The surface this antibody covers is made mostly of loops, with a little helix at its margins. It offers tyrosines to pack against, glycines that leave the backbone accessible, and a scattering of acidic and basic side chains. It belongs to a DUF4825 domain-containing protein from Cytobacillus, and the binder is an Fv, a pair of heavy and light variable domains. Nobody has measured binding here: every structure and outcome is a computed prediction.

The target sequence: MLSRKNFFILLLPFFLLFGCQGAEEEELFRYKGAYIGDNSAVGNILNETADSIDYFELKTEQEPYGLEVFYHEVNDGEALMKKQATVLFSLVRNVEWISFHVNGSETKVTRDEVNNWYEKDIAGVGSQKELEQLINSWN

The starting Fv: VH: QVQLVQSGAEVKKPGASVKVSCKAFGYTFTRNYMHWVRQAPGQGLEWVGWIGPYSGNTNYAQKFQGRVTMTRDTSISTAYMELSRLRSDDTAVYYCARELYPPPAMEIWGQGTMVTVSS VL: DIQMTQSPSSVSASVGDRVTIACRASESISNDLNWYQQRPGKAPQLLIYAASKLHSGVPSRFSGSGSGTDFTLTINSLQPEDFATYYCQQDYSMPETFGGGTKLEIK

Binder residues carry H: for the heavy chain or L: for the light chain, and target residues have no prefix. Numbering runs sequentially along each chain, without an antibody numbering scheme.

In the starting model, H:W50, H:P104, L:M94 and L:E96 gather around the target's Y35, while the first light-chain loop, CDR-L1, meets T60 and Y65. Salt bridges join H:E99 to R93 and L:K53 to E63.

Could H:P104Q + L:S30G strengthen binding to this surface? Yes, the prediction improves. In CDR-H3, the proline lies against Y35, whereas the glutamine only grazes R93. In CDR-L1, the serine hydrogen-bonds to Y65 and the T60 backbone, and the glycine hardly reaches either residue. Its neighbors gain, though: L:N31 now rests against E63, and the L:D32 backbone bonds to Y65. Glycine may let the loop settle more comfortably, although this mutant alone cannot divide the credit. Both replacements carry forward into the best design so far.

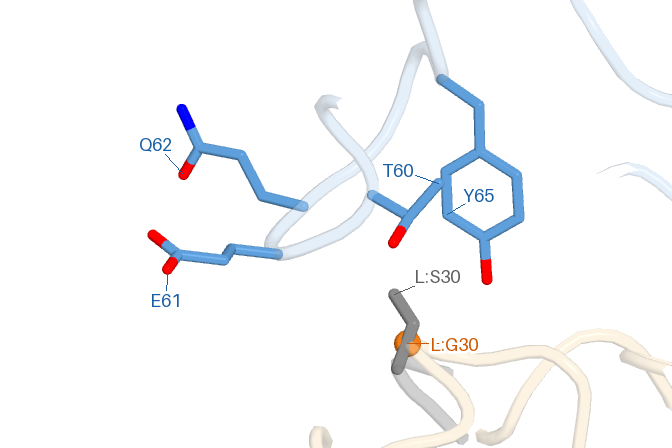
L:S30G beside T60, E61, Q62 and Y65, with the old side chain in gray, the new one in orange and target residues in blue. These views use one predicted model apiece and draw its polar contacts as dashes; the discussion ignores those that don't recur across predictions.

Does H:G52D hurt or help binding? It hurts badly in the prediction. This CDR-H2 glycine has no consistent contact with the target, yet with aspartate there the Fv can no longer be placed reliably. Lost contacts do not explain that. Perhaps the loop, which carries H:Y54 and H:S55 to the target, has no room for a charged side chain here.

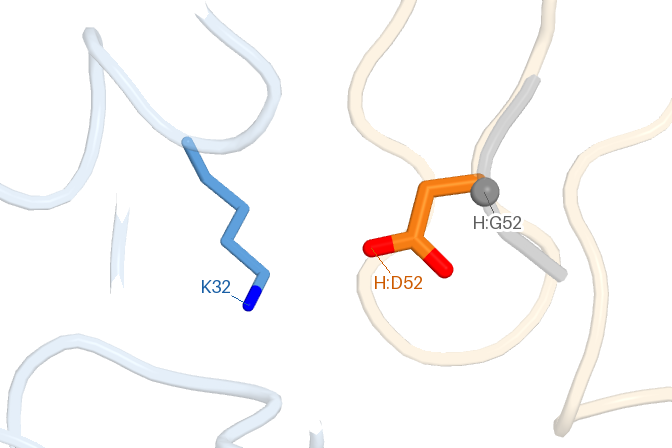
H:G52D near K32, superimposed on the earlier design's pose.

In what direction, if any, would L:Y92G + L:M94S move predicted binding? Sharply downward. In CDR-L3, L:Y92 nestles against I36, G37, T60 and Y65, hydrogen-bonds to T60 and pairs its backbone with that of G37. Nearby, L:M94 leans on Y35. The mutant has no dependable binding arrangement, plausibly because glycine and serine offer so little packing surface, but either replacement could be the main cause.

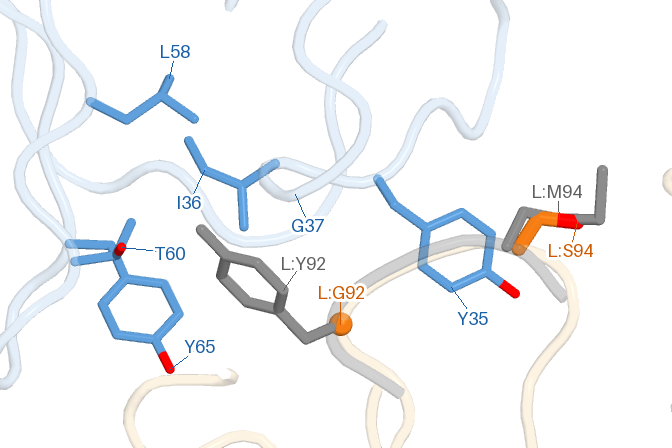
L:Y92G + L:M94S laid onto the earlier pose, with Y35, I36, G37, L58, T60 and Y65.

Could restoring the serine with L:G30S boost affinity? No, it is predicted to reduce it. Serine again sits against T60 and Y65 and hydrogen-bonds to T60, but the bond from the L:D32 backbone to Y65 disappears. Because H:Q104 stays in place, this comparison shows that the glycine contributes in its own right. How the whole loop sits seems to matter more than what this side chain touches.

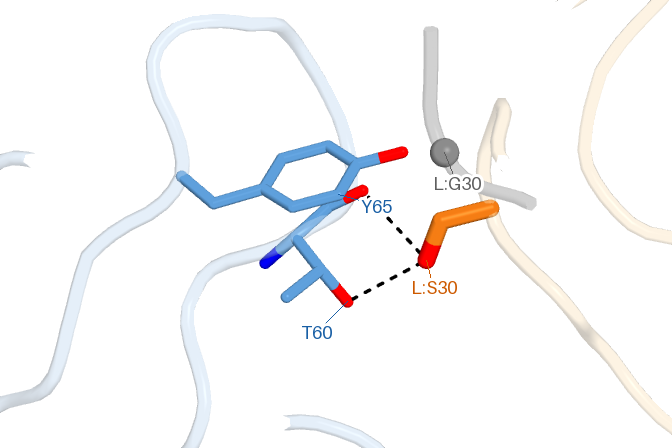
L:G30S next to T60 and Y65.

Is H:W50H a help or a hindrance? A hindrance to modelled binding. The CDR-H2 tryptophan covers G33 and hydrogen-bonds to Y35. Histidine keeps that bond, but packs against Y35 and R93 instead of G33. A broad ring suits the exposed backbone of a glycine, and the smaller, more polar ring probably cannot replace that coverage.

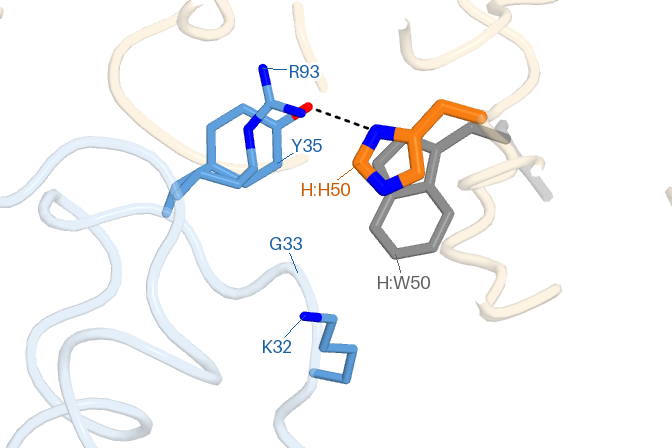
H:W50H among K32, G33, Y35 and R93.

Which way, if at all, would L:K53R + L:E96L shift binding? Far downward, the model predicts. L:K53 in CDR-L2 forms the salt bridge to E63, and L:E96 in CDR-L3 both touches Y35 and hydrogen-bonds to it. No convincing complex emerges for the mutant. Arginine keeps the positive charge, whereas a leucine side chain cannot accept a hydrogen bond, so L:E96L is the likelier culprit, though it is not tested alone.

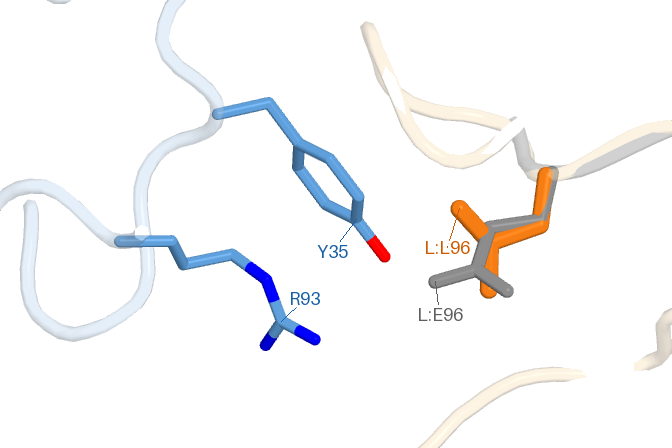
L:E96L with Y35 and R93, overlaid on the earlier pose.

Could L:N31R + L:E96W tighten the interaction? No, expected binding falls steeply. L:N31 normally rests on E63 and hydrogen-bonds to Y65. Arginine might seem a good partner for that glutamate, but the mutant's placement is too uncertain to show any pairing. Tryptophan, meanwhile, puts a bulky ring where L:E96 meets Y35. Suspicion again falls on the loss of L:E96, and again a second replacement clouds the verdict.

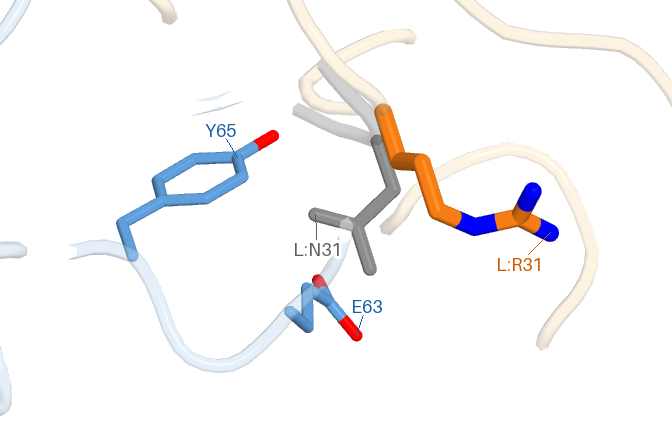
L:N31R alongside E63 and Y65.

Does H:N57S help or hurt the Fv's hold on the target? It hurts, by the prediction. This CDR-H2 asparagine lies along K32 and hydrogen-bonds to its backbone, while serine makes only glancing contact. Both are polar, so the difference is probably reach: serine is shorter.

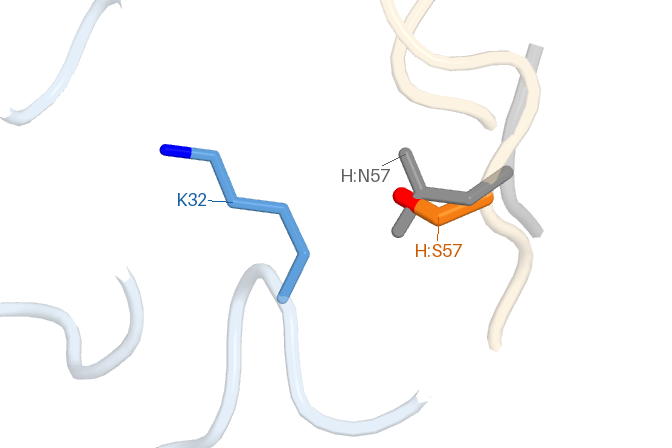
H:N57S beside K32.

Where, if anywhere, would H:Y33L take predicted affinity? A long way down. In the best design so far, this CDR-H1 tyrosine only brushes K32, G33 and R93, yet leucine leaves the model unsure where the Fv belongs. Such light contacts do not account for the drop. The flat ring may support neighboring binder residues in a way that a branched side chain cannot.

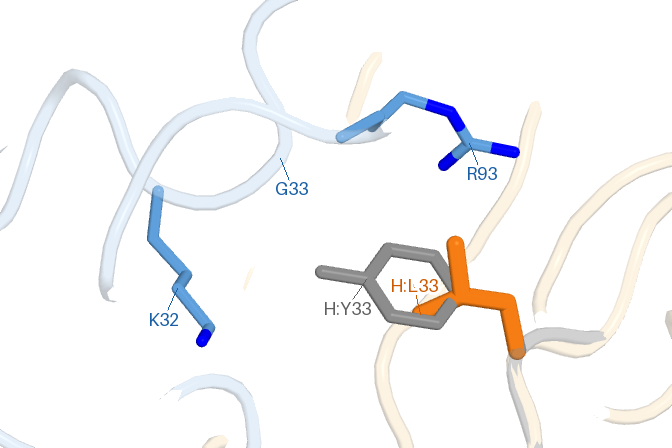
H:Y33L placed on the earlier pose, near K32, G33 and R93.

Could H:N57D + H:P103E improve binding? No, the computed result is much worse. H:N57 contacts K32, and H:P103 in CDR-H3 sits at the edge of R93, so each new acid looks well placed to meet a positive charge. Yet no trustworthy complex results. Aspartate lacks the amide donor that asparagine can offer the K32 backbone, and glutamate removes proline's restraint on the loop. Either could outweigh the attraction.

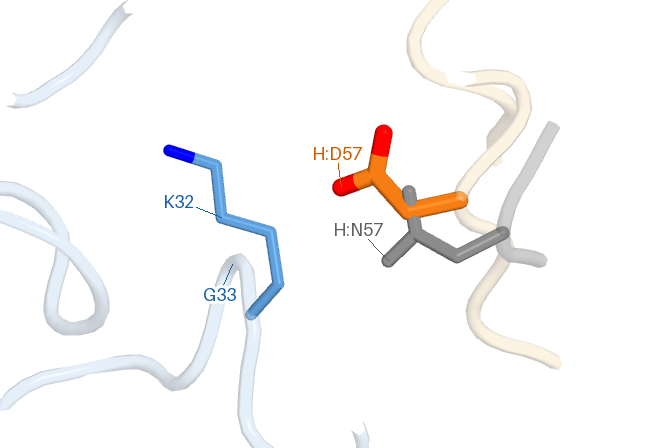
H:N57D with K32 and G33.

Would H:S55N + L:Y92N work for or against binding? Strongly against, in the model. The small H:S55 in CDR-H2 fits against F29 and G126, and the large L:Y92 spans the space between G37 and Y65. With asparagine at both positions, the Fv finds no clear seat. It may be too big for one site or too small for the other; their effects are not separated.

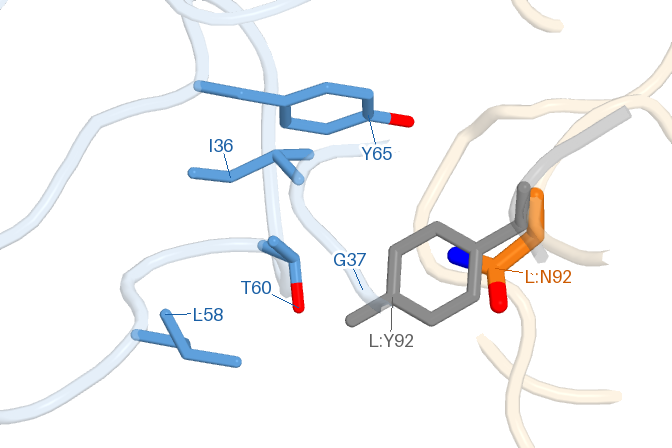
L:Y92N amid I36, G37, L58, T60 and Y65.

In what direction, if any, does H:P103G push binding? Steeply downward, as predicted by the model. The proline only skims R93, so direct contact explains little, but with glycine the docking becomes unreliable. Proline restricts the backbone and glycine frees it, which suggests that H:P103 holds CDR-H3 in a useful shape. That would also fit the earlier mutant with glutamate here.

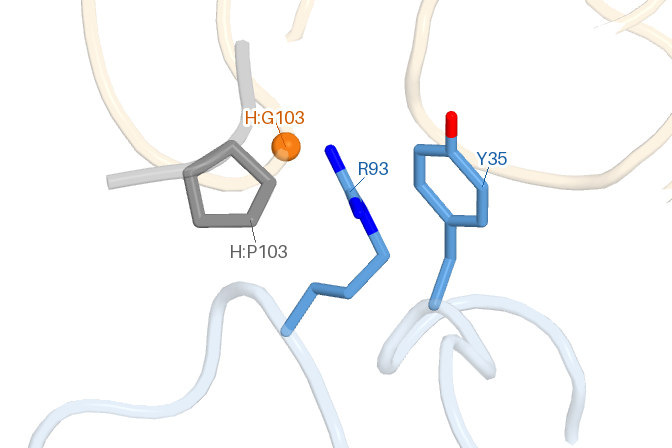
H:P103G near Y35 and R93.

Could L:D32L raise affinity for the target? Yes, predicted binding rises greatly. This CDR-L1 aspartate hydrogen-bonds to Y65 and N94, and leucine gives up those bonds to pack against T60 and Y65. The surroundings adjust too: H:Q104 now hydrogen-bonds to E63 and Y65, and H:W50 presses against Y35. In exchange, L:N31 loses its E63 contact and its backbone bond to Y65, and L:Y92 loses its hydrogen bond to T60.

Why might that trade pay? In the starting model, the aspartate sits close to E63, another negative charge. Leucine probably relieves that repulsion and avoids the cost of burying an acid, while giving the Y65 ring a nonpolar partner. It joins the best design so far.

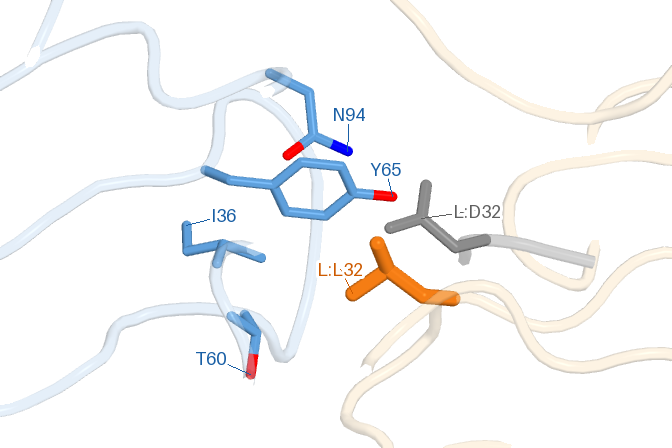
L:D32L with I36, T60, Y65 and N94.

Does H:Q104H + L:G30Y hurt or help this new design? It hurts predicted binding severely. Histidine keeps glutamine's hydrogen bond to E63, but merely packs against Y65. Tyrosine lies on T60 and E61, which glycine scarcely touches, and its neighbors lose ground: L:N31 gives up its backbone pairing with T60 and its contact with E61, and the framework residue L:S67 loses a hydrogen bond to E61. As with serine, a side chain at L:30 seems to disturb the loop, though the histidine may share the blame.

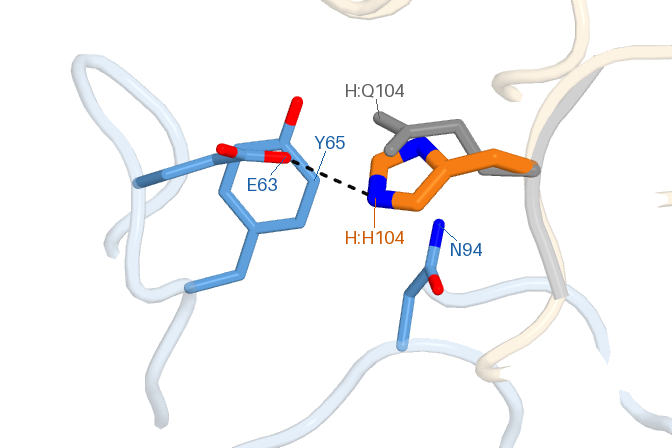
H:Q104H beside E63, Y65 and N94.

Which way, if either, would H:Q104G move modelled affinity? Downward. Glycine has only a faint contact with R93, and glutamine's hydrogen bonds to E63 and Y65 are gone. With L:L32 present, a long, neutral, polar side chain appears useful here, since it can bond to both an acid and a tyrosine hydroxyl.

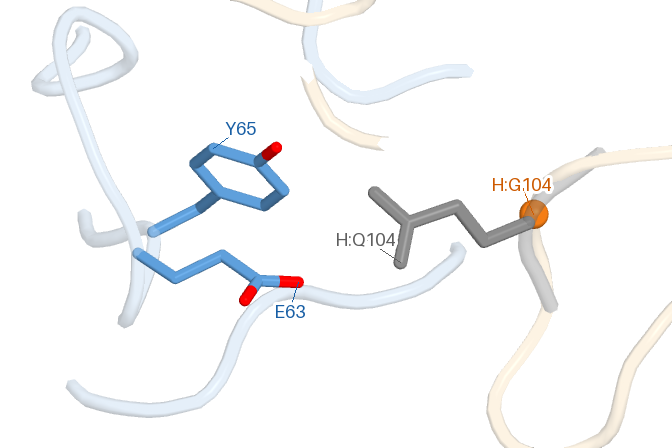
H:Q104G with E63 and Y65.

Could H:E99S give stronger binding? No, it is expected to weaken it greatly. This CDR-H3 glutamate forms the salt bridge with R93, and the serine mutant cannot be positioned with any certainty. Serine has neither the charge nor the length to take over, which suggests that the ion pair is an anchor.

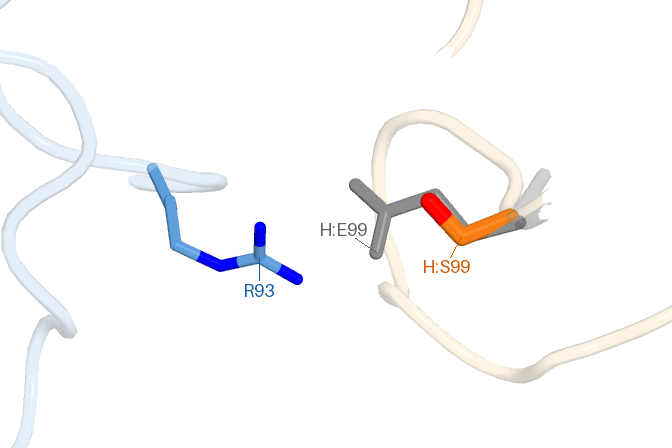
H:E99S and R93, with the mutant set onto the earlier pose.

The best design overall is H:P104Q + L:S30G + L:D32L. It is predicted to bind far better than the start, and its interface is modelled with confidence.

Its sequence: VH: QVQLVQSGAEVKKPGASVKVSCKAFGYTFTRNYMHWVRQAPGQGLEWVGWIGPYSGNTNYAQKFQGRVTMTRDTSISTAYMELSRLRSDDTAVYYCARELYPPQAMEIWGQGTMVTVSS VL: DIQMTQSPSSVSASVGDRVTIACRASESIGNLLNWYQQRPGKAPQLLIYAASKLHSGVPSRFSGSGSGTDFTLTINSLQPEDFATYYCQQDYSMPETFGGGTKLEIK

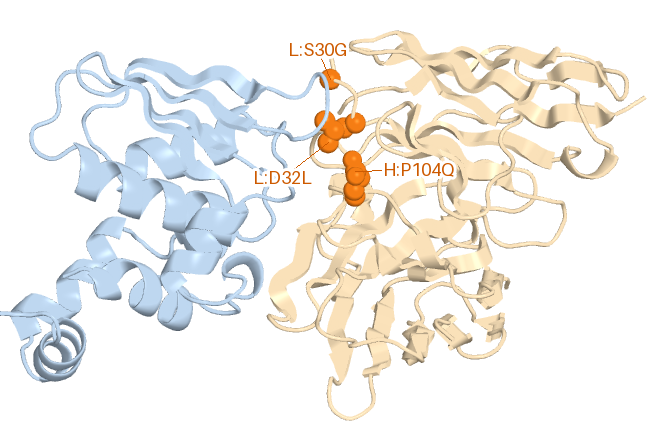
The whole final complex, with the target in pale blue, the binder in pale orange and the side chains that differ from the start as orange spheres.

So what does this target want from a binder? Around T60, E63 and Y65, the predictions favor a nonpolar leucine at L:32, glycine at L:30 and a hydrogen-bonding glutamine at H:104. At R93 they favor the acid at H:99, and along K32, G33 and Y35 they favor an amide at H:57 and a broad aromatic ring at H:50. The packing of L:Y92 and L:M94 and the bond from L:E96 to Y35 also look worth keeping, although that evidence comes only from paired replacements.

The predictions argue against an acid at L:32, added bulk at L:30 and shortening the side chains that reach K32 or R93. They also favor keeping H:Y33, H:G52 and H:P103, which touch the target little or not at all where they are tested, but may shape the loops that do the binding.